# Nanobody mutations at the interface with bacterial MoeD

Target, MoeD: MIEIEVKLFATLVKYRPKESDAFKLPDKTTIAGLLSKLNIPEEETKLIFVNGKKQPMTHEVQHGDRVGIFPPVGGG

Starting nanobody (numbered sequentially, as is the target): QVQLQESGGGLVQAGGSLRLSCAASGNIDSFAFMGWYRQAPGKEREFVAGIFERSPIYADSVKGRFTISRDNAKNTVYLQMNSLKPEDTAVYYCAADLWKTDGSYWGQGTQVTVSS

Folding the sequences together gives this model.
């Protein structure tokens, strides 16, 4: 199990889990797997940052990562 | 605890410019995000612009007209608003998110009014 921090912005705040500052995941979880675990449809996201760097859906998150997820720009 | 104070709002003619400031107070070690949302009468609050860690992010409706910047030493973020249009009229709210904390901190808002 790994533990990450997740910040969801704008329209995505409705998907915020309990304990988003200490969100637990299996080892080797990708960003796509994270979105699935959060019940966020991929089409509702546009920018996903890990430790301040934009990353693709295939990127594996690591223990202690800081993840920010933003919807398409015009979503309010 | 974090307190946010906006300033720089006001009345301006279409085509004009304003610069908003948002200063964070308190002992703040790690921001995840600082930026602005806005809310026009009868509409939902919408994202305008912000900085996620070091990356600026803009809504499509303001790209090329608004510029966000941050002074890390002052924990202050600035929104330079150029080429203002009547549809930019709204209350602008500063928002901040901290790592290690759930939820967002919000300022009280500053009115921006753009007349034709």
């Amino acid at each position: 199990m790994i533990e990450i921090e997740v910040k969801l912005f704008a329209t995505l705040v409705k998907y915020r889990p309990k304990e988003s500052d200490a969100f637990k995941l299996p080892d080797k979880t990708t960003i796509a797997g994270l979105l699935s675990k959060l019940n966020i449809p991929e089409e509702e996201t546009k920018l996903i940052f890990v430790n301040g760097k934009k990353q693709p859906m295939t990127h594996e998150v690591q223990h202690g990562d800081r993840v920010g997820i933003f919807p398409p720009v015009g979503g309010g | 605890q974090v307190q946010l104070q906006e300033s720089g709002g006001g009345l301006v003619q279409a085509g004009g410019s304003l610069r908003l400031s948002c200063a964070a107070s308190g002992n703040i070690d790690s921001f995840a995000f600082m930026g602005w949302y806005r809310q026009a009468p009868g509409k939902e609050r919408e994202f305008v612009a912000g900085i996620f860690e070091r990356s600026p992010i803009y809504a499509d409706s303001v790209k090329g007209r608004f510029t966000i910047s941050r002074d890390n030493a002052k924990n202050t973020v600035y929104l330079q608003m150029n080429s203002l249009k009547p549809e930019d009229t709204a209350v602008y709210y500063c928002a901040a998110d901290l790592w290690k904390t759930d939820g967002s901190y919000w300022g009280q808002g500053t009115q921006v009014t753009v007349s034709s």

All structures and outcomes below come from computational prediction, and none from an assay.

## CDR2 beside the target's strands

The nanobody mutation p.Phe52Tyr scores level with the parent sequence and is not kept. In CDR2, Phe52 lies against target Phe9, Phe49, Gly68 and Phe70. Tyrosine preserves all of this packing and adds a hydrogen bond to the backbone of target Gly68. The new bond may do no more than repay the cost of taking a hydroxyl group out of water.

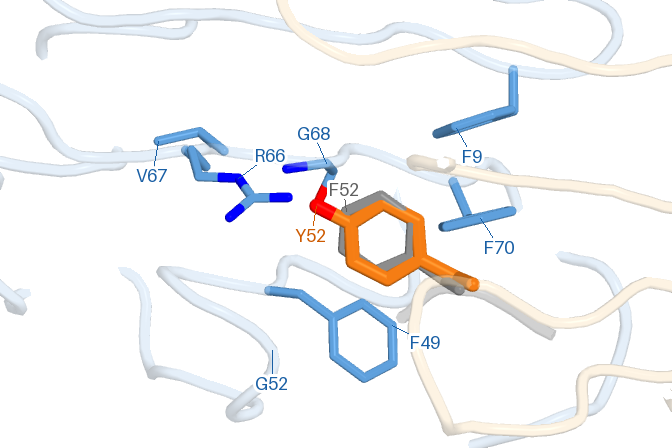
Position 52 in p.Phe52Tyr with target Phe9, Phe49, Gly68 and Phe70, showing the old side chain in gray, the new one in orange and target residues in blue. The close-ups each come from a single predicted structure, whose polar contacts are dashed; the text counts only contacts that most of the models share.

With p.Ser55Thr, also in CDR2, the score is essentially unchanged, so serine stays. Both residues rest on target Phe49. Threonine is likewise small and polar, and its extra methyl group finds no new partner.

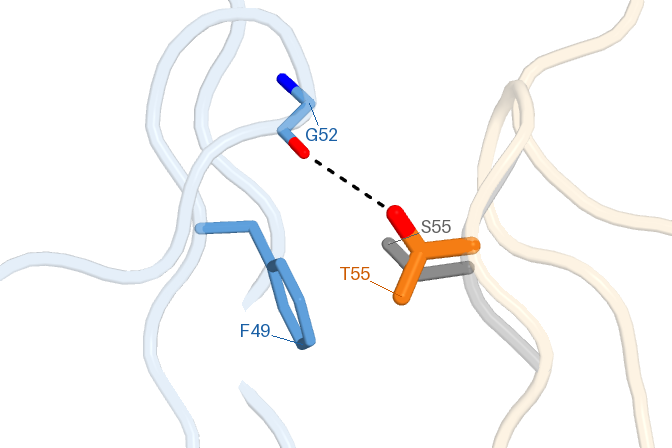
The p.Ser55Thr mutation beside target Phe49 and Gly52.

## The CDR3 and CDR2 contact surfaces

The CDR3 mutation p.Asp102Thr scores above the parent sequence and is carried forward. Asp102 forms a hydrogen bond with target Ser20, but also holds its negative charge close to target Asp21. Neutral threonine gives up the bond and packs against Asp21, which suggests that an uncharged residue better suits this acidic spot. Elsewhere, nanobody Ile57 reaches target Leu47 and nanobody Asp60 forms a salt bridge with target Lys46, while nanobody Asp97 loses contact with target Phe9. The gain may therefore not be purely local.

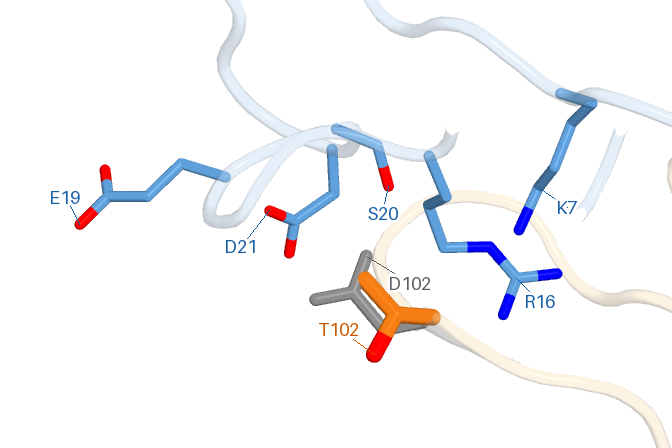
The p.Asp102Thr mutation with target Arg16, Ser20 and Asp21.

A design carrying p.Ile57Tyr scores far below the parent sequence and is discarded. The CDR2 isoleucine fits against a hydrophobic surface made of target Leu47, Phe49 and Phe70. The tyrosine design has no reliably predicted binding arrangement, so its contacts are unknown. A longer, rigid ring with a polar tip plausibly does not fit where the compact aliphatic side chain does.

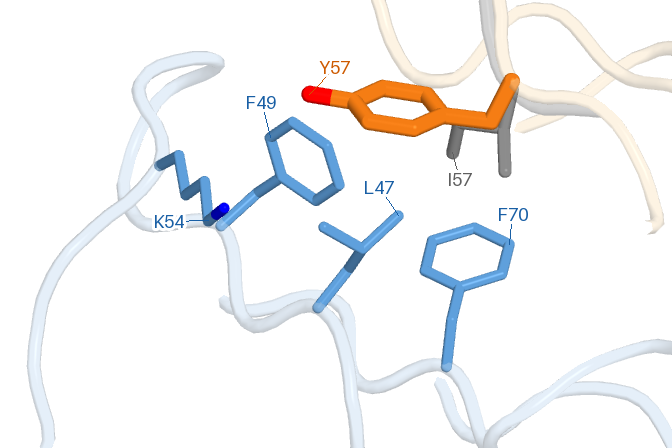
The p.Ile57Tyr variant laid onto the parent's pose, near target Leu47, Phe49 and Phe70.

Back in CDR3, p.Thr101Gln scores above the parent sequence and joins Thr102 in it. Residue 101 makes a hydrogen bond to target Lys7 through its own backbone, both before and after the change. Glutamine is longer and lacks threonine's branch next to the main chain, but the contacts do not explain the improvement.

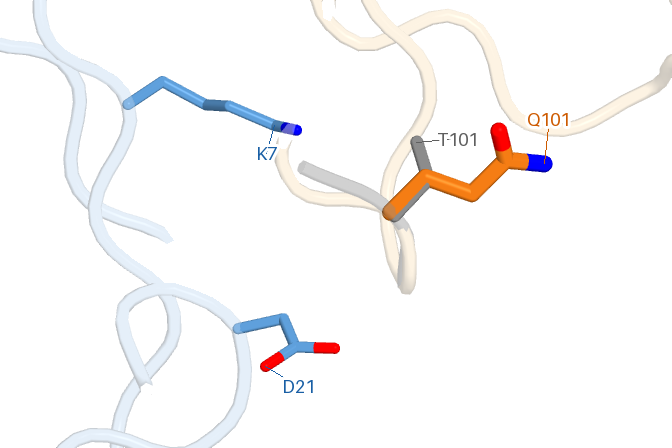
The p.Thr101Gln mutation with target Lys7 and Asp21.

Next door, p.Lys100Arg scores about the same as the parent sequence, which retains lysine. Lys100 engages target Glu5 through both a backbone hydrogen bond and a salt bridge. Arginine keeps the backbone bond but, although still positive, does not form the salt bridge. That particular ion pair therefore seems to contribute little.

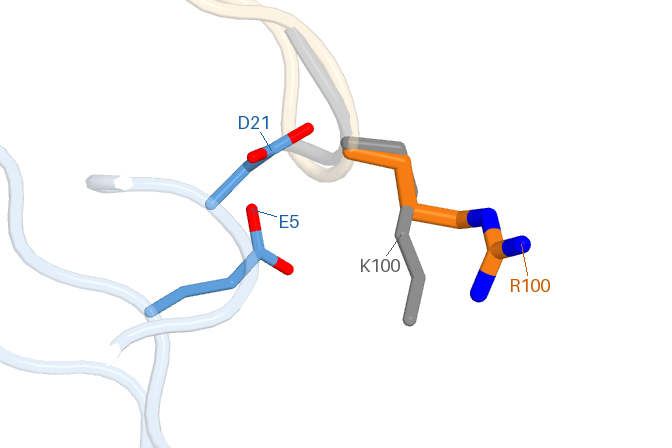
The p.Lys100Arg mutation with target Glu5 and Asp21.

## Around target Lys7 and Phe9

Introducing p.Asp97Phe into CDR3 gives a score far below that of the parent sequence, and the mutation is dropped. Asp97 packs against target Lys7, whereas the phenylalanine design cannot be placed on the target with confidence. The mutation exchanges a short, acidic side chain for a bulky, nonpolar one beside a lysine, so either size or lost charge could be responsible.

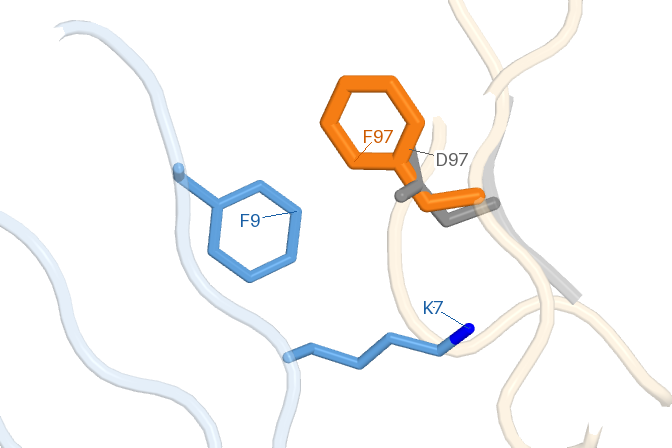
The p.Asp97Phe variant superimposed on the parent's pose, with target Lys7 and Phe9.

In CDR1, p.Phe33Met scores below the parent sequence and is not adopted. Phe33 touches target Phe9 and Phe70. Methionine reaches both, and nanobody Asp97 even regains its contact with target Phe9. Since the partners at position 33 are the same, the difference probably lies in the quality of packing: a flat, rigid ring may match two aromatic neighbours better than a flexible chain does.

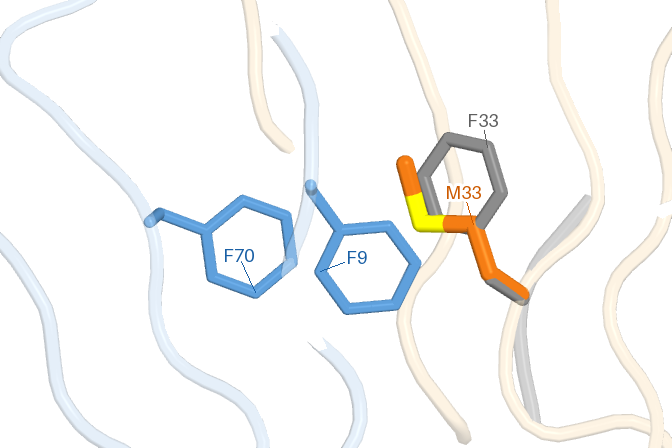
The p.Phe33Met mutation with target Phe9 and Phe70.

The p.Asp97Gly design scores far below the parent sequence, so aspartate remains. Glycine removes the side chain that lies against target Lys7, and the prediction settles on no dependable complex. Excess bulk cannot be the problem here. Aspartate may be needed for its charge or to hold CDR3 in shape, and glycine would also make the loop more flexible.

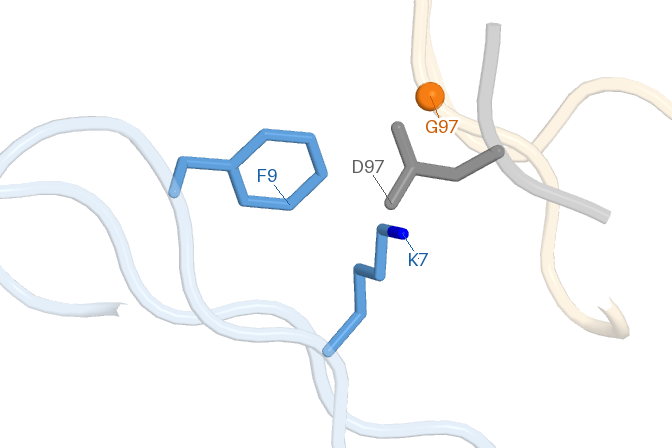
The p.Asp97Gly mutation with target Lys7 and Phe9.

At the same position, p.Asp97Tyr scores far below the parent sequence and is set aside. Again, no trustworthy model shows what replaces the contact with target Lys7, and a hydroxyl on the ring evidently does not stand in for the carboxylate. As both larger and smaller residues lose heavily, the likely requirement is aspartate's combination of compact shape and negative charge, although these designs do not separate the two.

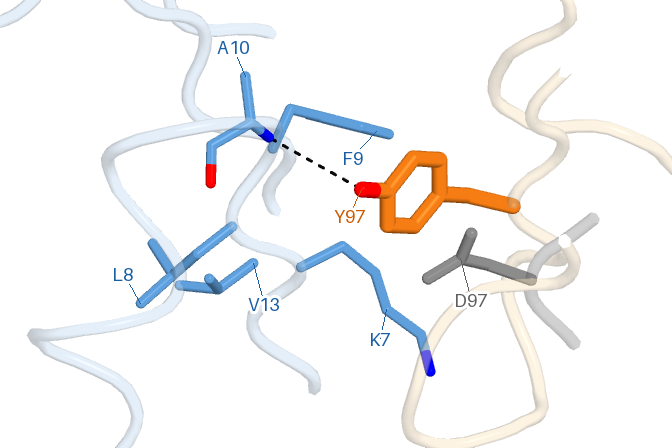
The p.Asp97Tyr mutation with target Lys7, Leu8, Phe9, Ala10 and Val13.

## CDR2 and the CDR3 edge

The CDR2 mutation p.Ser55Lys scores below the parent sequence and is not retained. In the current parent, Ser55 both touches target Phe49 and forms a hydrogen bond with the backbone of target Gly52. Lysine keeps the packing but loses the bond, perhaps because its polar group sits at the end of too long a chain. Nanobody Thr102 also loses its contact with target Asp21.

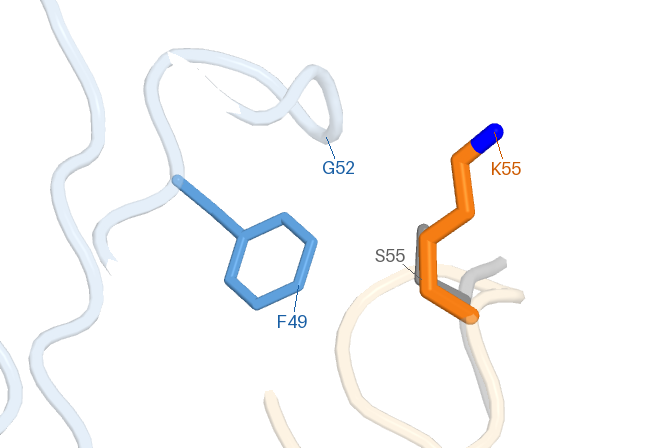
The p.Ser55Lys mutation with target Phe49 and Gly52.

For p.Phe52Ser, the score falls far below the parent sequence, and phenylalanine is kept. The nanobody's ring covers target Phe9, Phe49, Gly68 and Phe70, whereas the serine design yields no convincing pose. A small polar residue would leave much of this hydrophobic surface uncovered. Together with the tolerance of tyrosine, this points to a need for a large, probably aromatic, side chain.

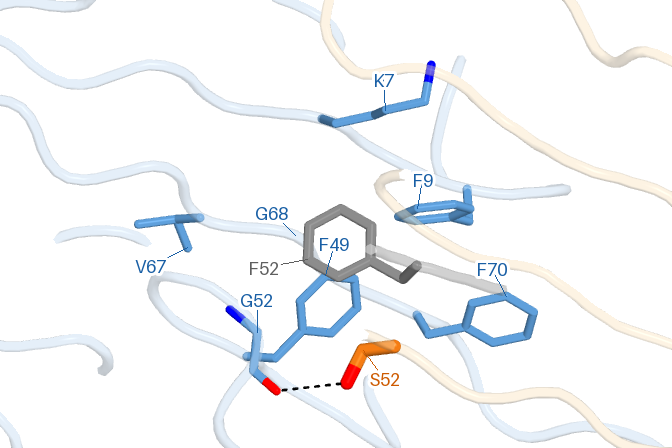
The p.Phe52Ser mutation with target Phe9, Phe49, Gly68 and Phe70.

The CDR3 reversion p.Thr102Asp scores below the parent sequence, so threonine stays. Here Thr102 packs on target Asp21 and makes a hydrogen bond to target Arg16 through its own backbone. Aspartate trades both for the hydrogen bond to target Ser20. The preference for threonine thus holds with Gln101 present. No close approach of like charges appears this time, so the lost contacts may matter as well as the acidic surroundings.

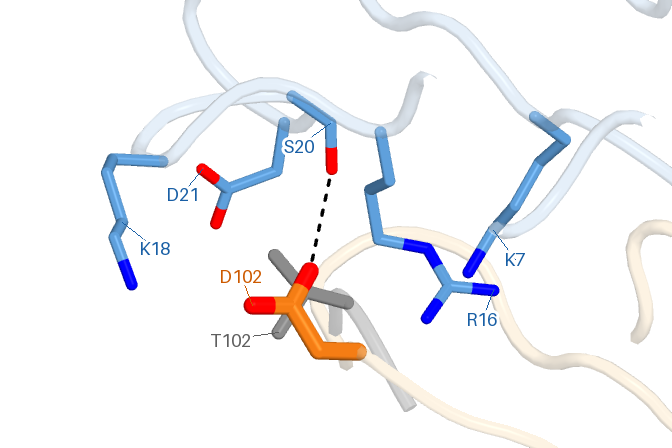
The p.Thr102Asp mutation with target Arg16, Ser20 and Asp21.

With p.Glu53Phe in CDR2, the design scores far below the parent sequence and goes no further. Glu53 forms a salt bridge with target Arg66 and a hydrogen bond with the backbone of target Gly52. A phenylalanine side chain can make neither, and the modelled placement of the nanobody becomes unreliable. The glutamate appears to be a polar anchor beside the hydrophobic patch, though the added bulk could also contribute.

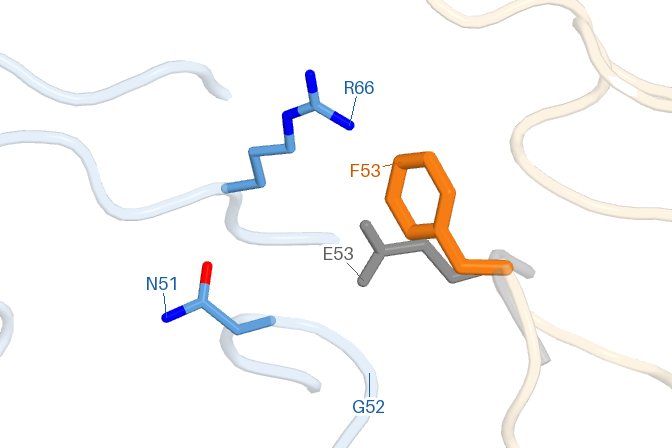
The p.Glu53Phe mutation with target Asn51, Gly52 and Arg66.

## CDR2 along the target's tail and Gly52 loop

The p.Tyr58Trp design scores on a par with the parent sequence, and tyrosine is retained. In CDR2, Tyr58 only grazes target Val73. Tryptophan packs on Gly74 and Gly75 of the target's tail and forms a backbone-to-backbone hydrogen bond with Gly74. Nanobody Pro56 makes a similar bond with target Gly76, and nanobody Phe47 and Ile57 gain contacts with target Ala10 and Val73, respectively. However, nanobody Phe33 loses target Phe70. That loss may offset the gains, or contacts with a glycine-rich and presumably mobile tail may be worth little.

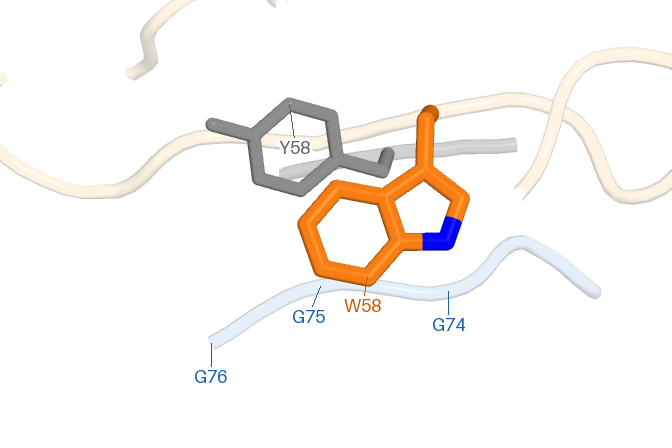
The p.Tyr58Trp mutation with target Gly74, Gly75 and Gly76.

The CDR2 mutation p.Ser55Asn scores above the parent sequence and is carried forward. Like serine, asparagine packs on target Phe49 and forms a hydrogen bond with the backbone of target Gly52, so the list of contacts does not account for the gain. Its short amide may make both interactions with better geometry. That reading is consistent with threonine changing little and the much longer lysine scoring lower.

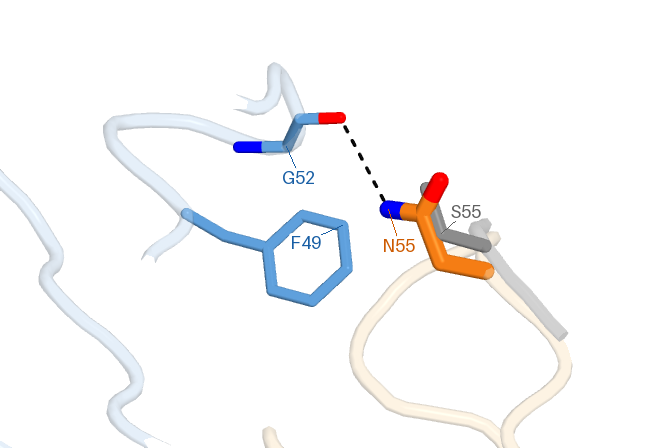
The p.Ser55Asn mutation with target Phe49 and Gly52.

## The interface as a whole

The best design is p.Ser55Asn/p.Thr101Gln/p.Asp102Thr. It scores far above the starting nanobody, and its interface is predicted with moderate confidence.

Final sequence: QVQLQESGGGLVQAGGSLRLSCAASGNIDSFAFMGWYRQAPGKEREFVAGIFERNPIYADSVKGRFTISRDNAKNTVYLQMNSLKPEDTAVYYCAADLWKQTGSYWGQGTQVTVSS

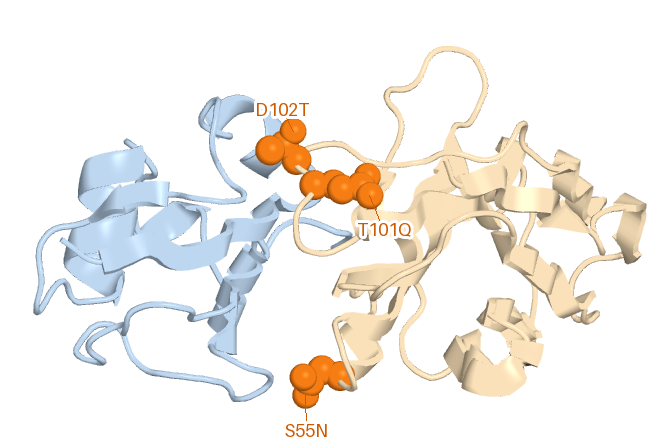
The whole final complex, with the target in pale blue, the nanobody in pale orange and the side chains that differ from the start as orange spheres.

The predictions favor a binder that covers target Phe9, Phe49 and Phe70 with well-fitted hydrophobic residues: phenylalanine at nanobody position 33, phenylalanine or tyrosine at 52, and isoleucine at 57. Beside this patch, they favor Glu53 paired with target Arg66 and a short polar residue at 55, preferably asparagine, within reach of the target Gly52 backbone.

In CDR3, the modelled interface rests on Asp97 against target Lys7 and on hydrogen bonds from the backbone of residues 98, 100 and 101 to target Lys7 and Glu5. Lysine and arginine serve equally at 100, glutamine is preferred to threonine at 101, and neutral threonine suits 102 beside target Asp21.

The changes to avoid are glycine or an aromatic ring at 97, tyrosine at 57, serine at 52 and phenylalanine at 53, with smaller penalties for methionine at 33, lysine at 55 and aspartate at 102. Extra contacts with the target's glycine tail bring no predicted benefit in the design that tests them.